# A helical minibinder against Lewinellaceae dihydrofolate reductase

A tryptophan on one of the target's helices marks this site on a Lewinellaceae dihydrofolate reductase, with charged loops on either side. The binder was a 74-residue miniprotein that laid two helices across it. All structures and outcomes here come from computational prediction, not from experiment.

Target sequence: MQRIAAIAAMSENRAIGKDNKLLWKLPDDWANFHRVTRGKAFVMGRKSFQAEDALVSDYRNVVITTQEALSLPENTQIANSPEAAIELLKDEPEIFILGGETIFEQMMPRINYLYLTIVHHTFEGDAFFPEIDWDQWQLTRSVYHQVDERHAYPFSLNEYEPAP

Starting binder: NDSPADTFYSMLRFLLNKYLRRLRRILERIAKNGDDGGSSRESYREEFAEMIEDLFEDLEDVFDIFLEDLEEDQ

Here is the predicted structure of the unmutated complex.
Amino acid sequence: MQRIAAIAAMSENRAIGKDNKLLWKLPDDWANFHRVTRGKAFVMGRKSFQAEDALVSDYRNVVITTQEALSLPENTQIANSPEAAIELLKDEPEIFILGGETIFEQMMPRINYLYLTIVHHTFEGDAFFPEIDWDQWQLTRSVYHQVDERHAYPFSLNEYEPAP
Amino acid sequence: NDSPADTFYSMLRFLLNKYLRRLRRILERIAKNGDDGGSSRESYREEFAEMIEDLFEDLEDVFDIFLEDLEEDQ
Repeated sequence: MQRIAAIAAMSENRAIGKDNKLLWKLPDDWANFHRVTRGKAFVMGRKSFQAEDALVSDYRNVVITTQEALSLPENTQIANSPEAAIELLKDEPEIFILGGETIFEQMMPRINYLYLTIVHHTFEGDAFFPEIDWDQWQLTRSVYHQVDERHAYPFSLNEYEPAP
Repeated sequence: NDSPADTFYSMLRFLLNKYLRRLRRILERIAKNGDDGGSSRESYREEFAEMIEDLFEDLEDVFDIFLEDLEEDQ
């Protein structure tokens, strides 16, 4: 079965950003992101693709948008819906949903794996990860990182599978 | 599965591509809007300088991760 994974870092209050920027700088979270996503296909919305700090796959990307006037790299395609994006990528064993908020909301019914970094702090934000029905998810891995000279906030690198 | 050097190169490539996309967006906006004199040029120069500062900070972080990976390969 194809893994359709969401990957995000969120605060305790589910904030994922403010003013189209991250709320923290966590180099080891970025390293984990790279480790788990390297060589994999990414799916994202137009705003995420066009963000100043956009995370784009070196291998293959699908941007969900109805706008066709985007200038696209060779390894990037447009899909006009979440369903079309999944169809384009149906032969990939694992794909990553990078957001933003609207894309996570639209794709949640299809997401079957979660890579969630929980930043153990409350932040004021204007973009949020969708509310999670935790009865539907089982935590399978958690790695805790304490504050250090490069990380102002403690955080946990969590992975979840659908609950039995 | 990768050596620390392969991991570093992969992270560096990903990082540099991010900044090349940011730079391209800056240049396209300048080309579209044109130069109206001193205040526009100052704003463009400040935006470029900010990008360069961010890039160096990120490069230092990636290099520190590489050094940490070497210590763990004991």

## The first helix across Trp30

The first variant combined D2Y, F14V, K18Y and R24D. Binder Phe14 lay against the target's Trp30, Phe33, His34 and Leu55, and Asp2 paired with target Arg38; Lys18 only grazed the target and Arg24 stayed clear. Carrying these mutations, the binder was predicted to interact far more weakly than the starting design and could not be placed reliably. Losing a large ring from an aromatic patch was a plausible cause.

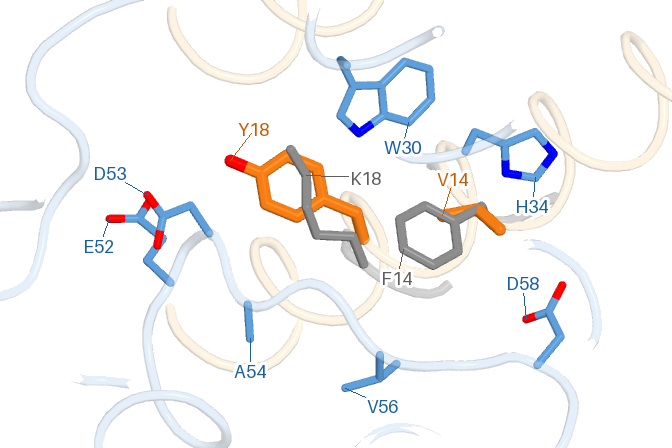
F14V and K18Y near target Trp30, His34 and Asp53, with old side chains gray, new ones orange and target residues blue. Only one of the repeated predictions is pictured each time, with dashes for its possible hydrogen bonds; the text counts only contacts that most of the models share.

M11R and R22E replaced a methionine resting on target Trp30, Ala31 and His34, and an arginine bridged to target Glu52. They were expected to lower affinity sharply, and no dependable pose emerged. Both probably introduced repulsion, one near the target's Arg35 and Arg38, the other at Glu52.

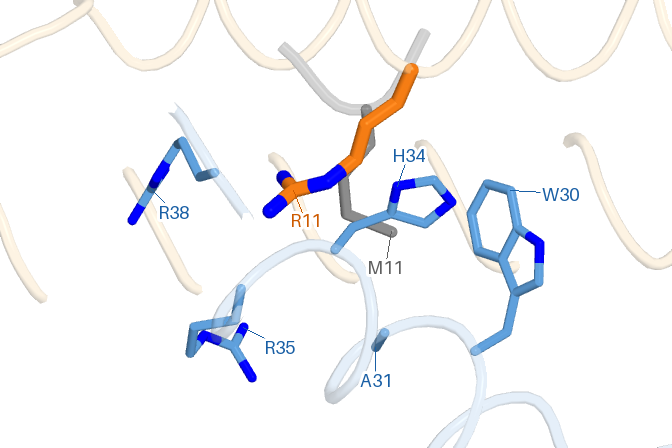
M11R beside target Trp30, Ala31, His34, Arg35 and Arg38.

R22E returned with R13I, K18E and D64V, whose original residues only brushed target Asp58, Asp53 and Ala54, and Arg150, respectively. Much predicted affinity was lost, again without a settled pose. The two glutamates would have faced the target's acidic Glu52 and Asp53, a likely mismatch.

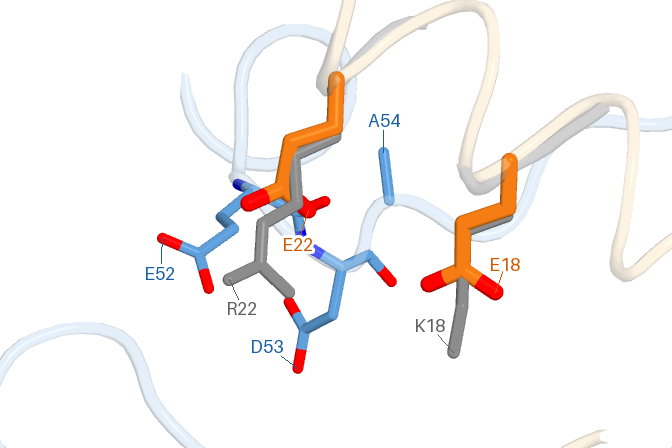
R22E and K18E, laid onto the earlier design's pose, with target Glu52, Asp53 and Ala54.

Next came T7E, L15T and K18H. Binder Leu15 leaned on target Trp30, while Thr7 skimmed Arg38 and Lys18 skimmed Asp53 and Ala54. This variant was predicted to enhance affinity and became the working design. Thr15 hydrogen-bonded to Trp30, His18 settled against Trp30 and Asp53, and binder Arg29 paired with target Glu52; Glu7 found no lasting partner. A polar contact and a second ring may suit the tryptophan better than leucine did, though no mutation was tested alone.

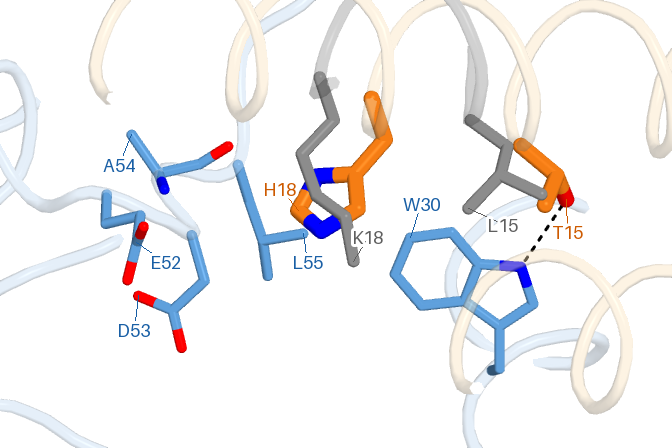
K18H and L15T around target Trp30, Asp53 and Leu55.

## The Phe49 to Asp58 loop

S10R, R25Q, E47R and I65V followed. Binder Ser10 hydrogen-bonded to target His34 and Arg38, and Arg25 to the backbone of target Phe49 and Ala51; Glu47 sat near target Glu52, and Ile65 made only glancing contacts. The modelled interaction lost much of its strength against the working design. Both sets of hydrogen bonds disappeared and Arg10 met the like charge of Arg38, which probably outweighed any relief from removing Glu47.

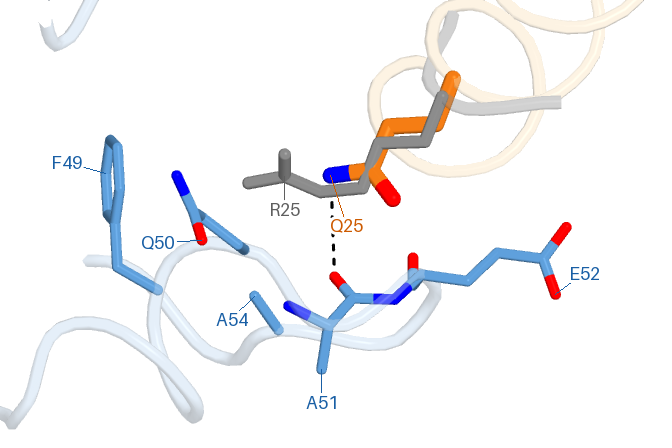
R25Q beside target Phe49, Gln50, Ala51 and Glu52.

N17K changed an asparagine hydrogen-bonded to target Asp58, and R25K changed that same backbone-binding arginine. Carrying both, the binder roughly matched the working design in predicted strength and did not replace it. Lys17 formed a salt bridge with target Asp58, and the lysine at binder position 25 kept the bonds to Phe49 and Ala51. A long cationic donor seemed to be what those backbone carbonyls needed.

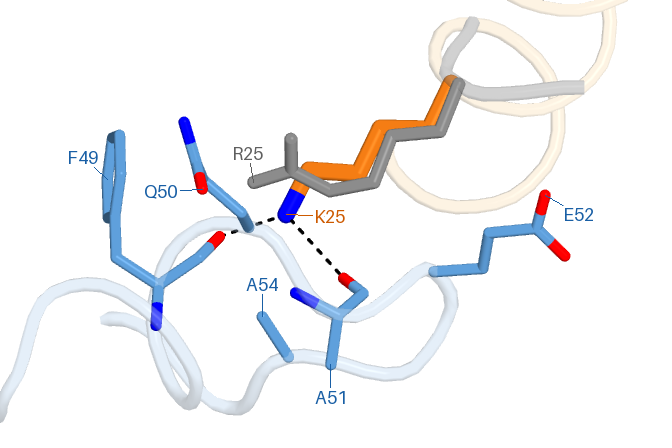
R25K with target Phe49, Ala51 and Glu52.

E7K, H18D and E47D removed the histidine touching target Trp30 and Asp53, along with the unpartnered Glu7 and the Glu47 near target Glu52. They were expected to lower affinity greatly, and the binder's placement became uncertain. Asp18 would trade a ring for a negative charge beside Asp53, and Lys7 may have been unwelcome near target Arg38.

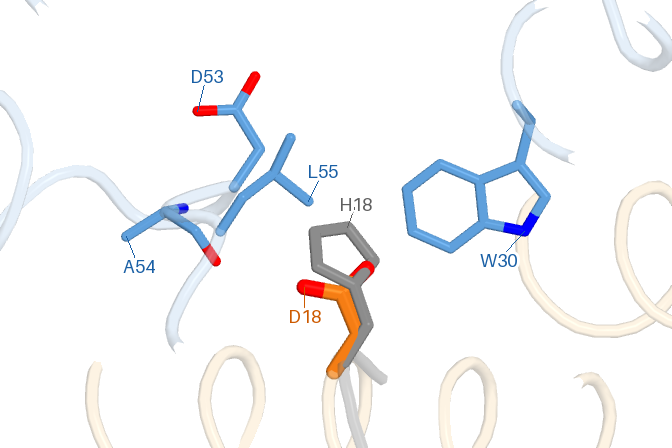
H18D among target Trp30, Asp53, Ala54 and Leu55.

## The Arg150 edge and the His34 face

N17K was tried again, with D61E. Binder Asn17 still bonded to target Asp58, while Asp61, on the second helix, bridged target Lys25 and Arg150 and touched Pro27. Predicted affinity was gained, and both mutations entered the working design. Lys17 again paired with target Asp58. Glu61 gave up target Lys25 but kept Arg150 and lay along Pro27 and Asp28, despite the latter's like charge, while binder Tyr19 picked up Lys25. The longer acid may have fitted better, although Lys17 could share the credit.

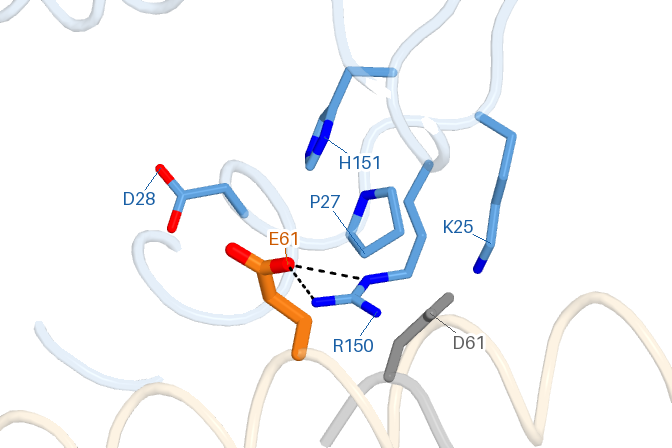
D61E with target Lys25, Pro27, Asp28, Arg150 and His151.

In the variant with M11D, Y19E, I26K and E57G, the outgoing Met11 touched target Ala31 and His34, Tyr19 bonded to target Lys25, Ile26 grazed Glu52 and Glu57 rested on Arg150. It was predicted to be strongly affinity-lowering. Asp11 gained a salt bridge to target Arg35, but positions 19 and 57 lost their partners and binder Asp54 let go of Lys25. Glycine may also have loosened the second helix.

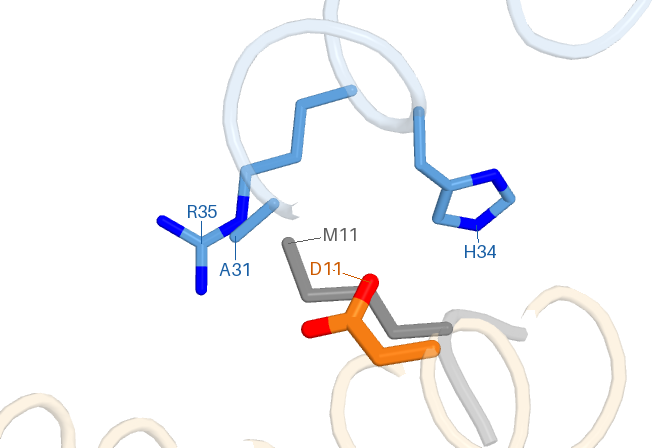
M11D beside target Ala31, His34 and Arg35.

M11T, H18M and E61Y altered the binder's contacts with target Ala31 and His34, with Trp30 and Asp53, and with Arg150, respectively. The computed interaction fell far below the working design's, with no trustworthy pose. Losing the ring at 18 or the charge at 61 could explain it.

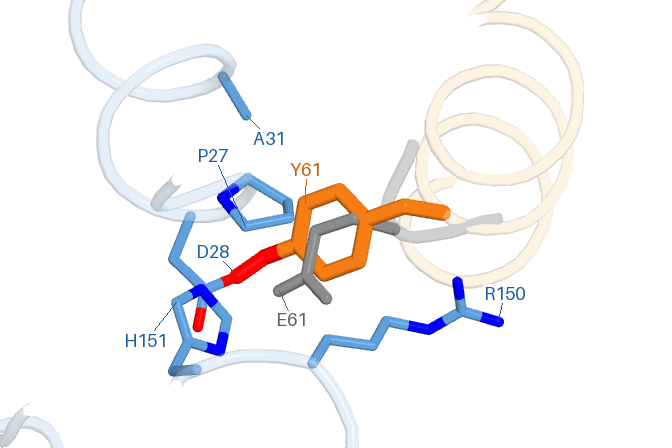
E61Y near target Pro27, Asp28, Arg150 and His151.

M11N and R25K, at the Ala31 and His34 contact and the backbone contact, were combined with D58A, which removed a binder aspartate bridged to target Lys25 and touching Trp30. With these, the binder was predicted to interact far more weakly. Asn11 hydrogen-bonded to His34 and position 25 kept its backbone bonds, but Ala58 hardly reached the target. Since R25K had been tolerated before, suspicion fell on the lost acid or the polar amide at 11.

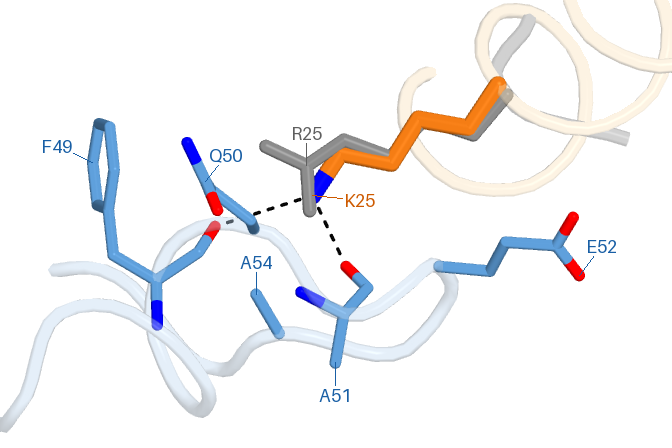
R25K against target Phe49, Gln50, Ala51 and Glu52.

M11T then appeared with R22V, E53K and E72K. Binder Met11 still touched target Ala31 and His34, and Arg22 lay against Glu52 and Asp53 without a salt bridge; neither glutamate engaged the target. The set was expected to raise affinity and became the working design. Thr11 kept only His34, Val22 kept only Asp53, and neither lysine found a partner. These contacts did not explain the gain, but they suggested that M11T had not been the main problem earlier.

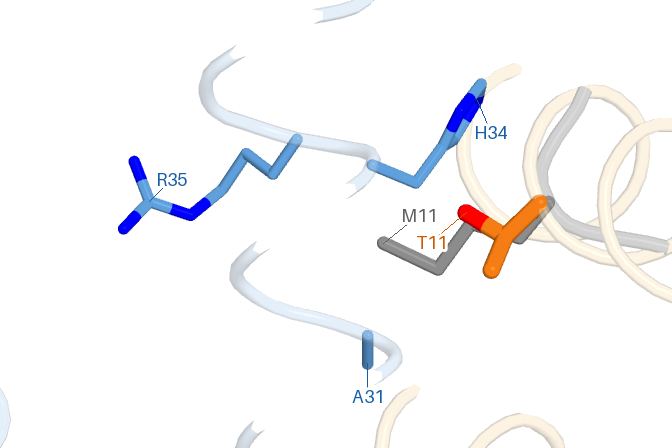
M11T next to target Ala31, His34 and Arg35.

## Around Glu52 and across both helices

I26R, G34L and E68D changed an isoleucine that just reached target Glu52, a binder loop glycine and a glutamate, the last two free of steady contacts. A large amount of predicted affinity was lost. Arg26 bridged to Glu52 and Asp68 to target Arg150, yet binder Thr11, Thr15 and Tyr19 lost contacts with His34, Trp30 and Lys25. Leu34 stayed off the target, so any harm from it was presumably indirect.

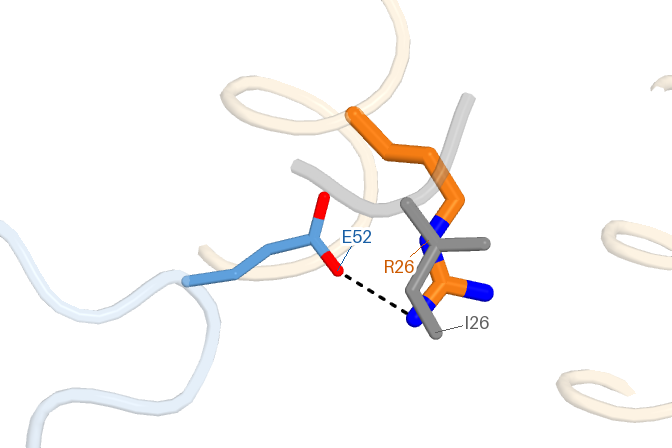
I26R beside target Glu52.

T11L, T15S, I52V and V62A came next. Binder Thr11 touched target His34 and Thr15 bonded to Trp30; Val62 brushed Ala31 and Ile52 had no stable contact. The variant was predicted to preserve affinity, and the working design stayed. Leu11 reached both Ala31 and His34, and Ser15 kept the hydrogen bond, suggesting that the hydroxyl mattered more than the methyl group.

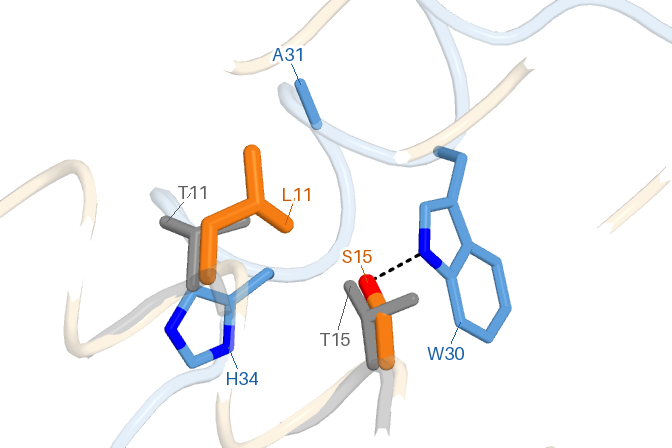
T11L and T15S with target Trp30, Ala31 and His34.

T15S, at the Trp30 contact, was then joined by I26L at the fringe of Glu52 and by E61Q. Binder Glu61 had bridged target Arg150 and lain along Pro27, Asp28 and His151. The modelled interaction lost considerable strength. Ser15 kept its bond and Leu26 remained marginal, but Gln61 retained only Pro27. Glutamine is about glutamate's size, so the missing charge was the likeliest cause.

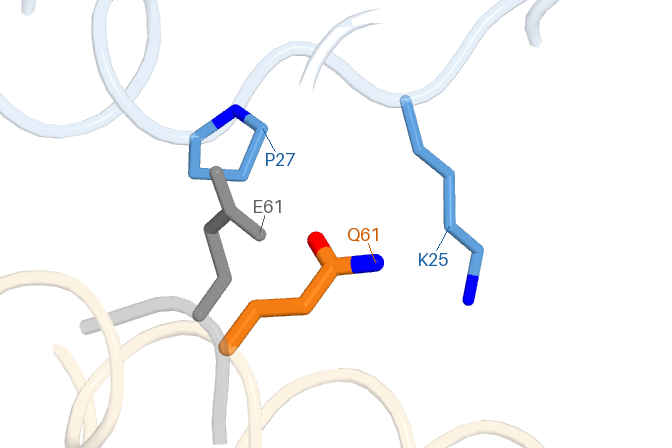
E61Q near target Lys25 and Pro27, with the old binder laid onto the new pose.

R25K and I26R, facing the target's Phe49 to Glu52 stretch, were combined with E28A and E60R. Binder Glu28 had no partner, whereas Glu60 formed a salt bridge with target Arg150. Carrying all four, the binder was predicted to bind far more weakly. The backbone bonds survived and Arg26 paired with Glu52, but Arg60 now confronted Arg150, a repulsion that probably dominated.

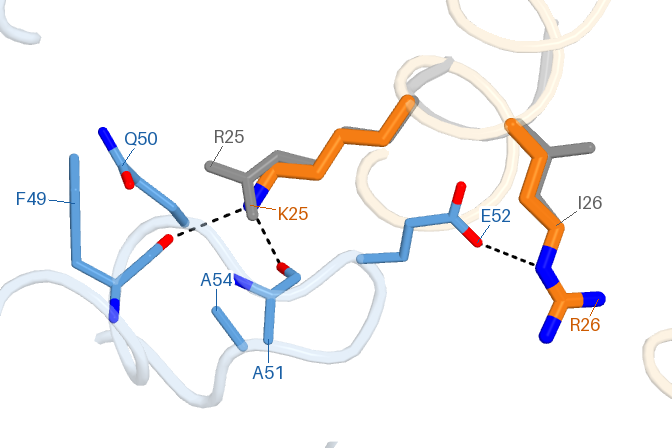
R25K and I26R alongside target Phe49, Ala51 and Glu52.

I26R and E68D were also tried by themselves, replacing the isoleucine skirting target Glu52 and the unengaged glutamate. They were expected to leave affinity about intact and were not carried forward. Arg26 bridged to Glu52 without evident benefit, and Asp68 made no steady contact. This isolated G34L as the cause of the earlier predicted loss with this pair, perhaps because the binder's loop needs glycine's flexibility.

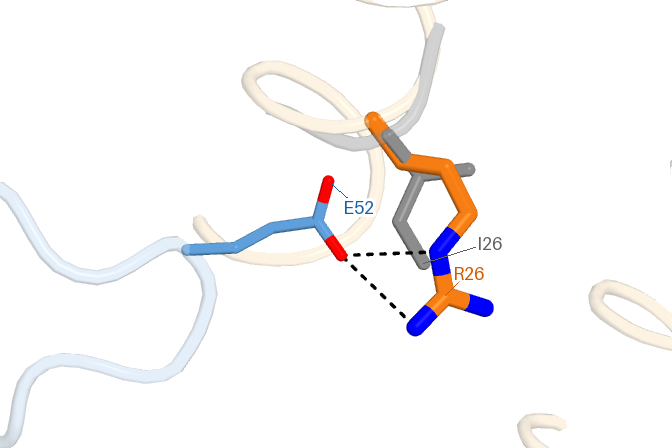
I26R with target Glu52.

## What the site asks of a binder

The best design carried T7E, M11T, L15T, N17K, K18H, R22V, E53K, D61E and E72K. It had a confidently modelled interface and was predicted to bind far better than the starting design.

Final binder: NDSPADEFYSTLRFTLKHYLRVLRRILERIAKNGDDGGSSRESYREEFAEMIKDLFEDLEEVFDIFLEDLEKDQ

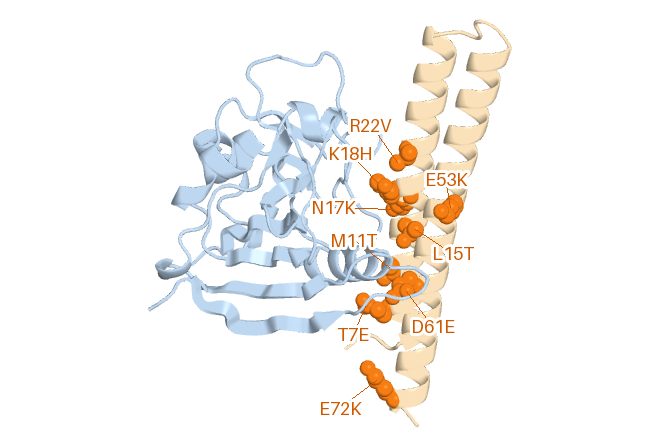
The final complex, with the target pale blue, the binder pale orange and side chains that differ from the start as orange spheres.

The predictions favor surrounding target Trp30 with rings at binder positions 14 and 18, here phenylalanine and histidine, and a small hydroxyl at 15. Beside target His34, they favor serine at 10 and threonine, leucine or methionine at 11. The target's acidic loop suits arginine or lysine at binder 25 for its backbone, lysine at 17 for target Asp58 and arginine at 29 for Glu52, while valine serves at 22. The second helix should offer acids, at 58 for target Lys25 and at 60 and 61 for Arg150.

Although most mutations were tested only in groups, the predictions argue against acids at binder 18 and 22, positive charge facing target Arg38 or Arg150, a neutral residue at 61, and leucine in place of the binder's loop Gly34.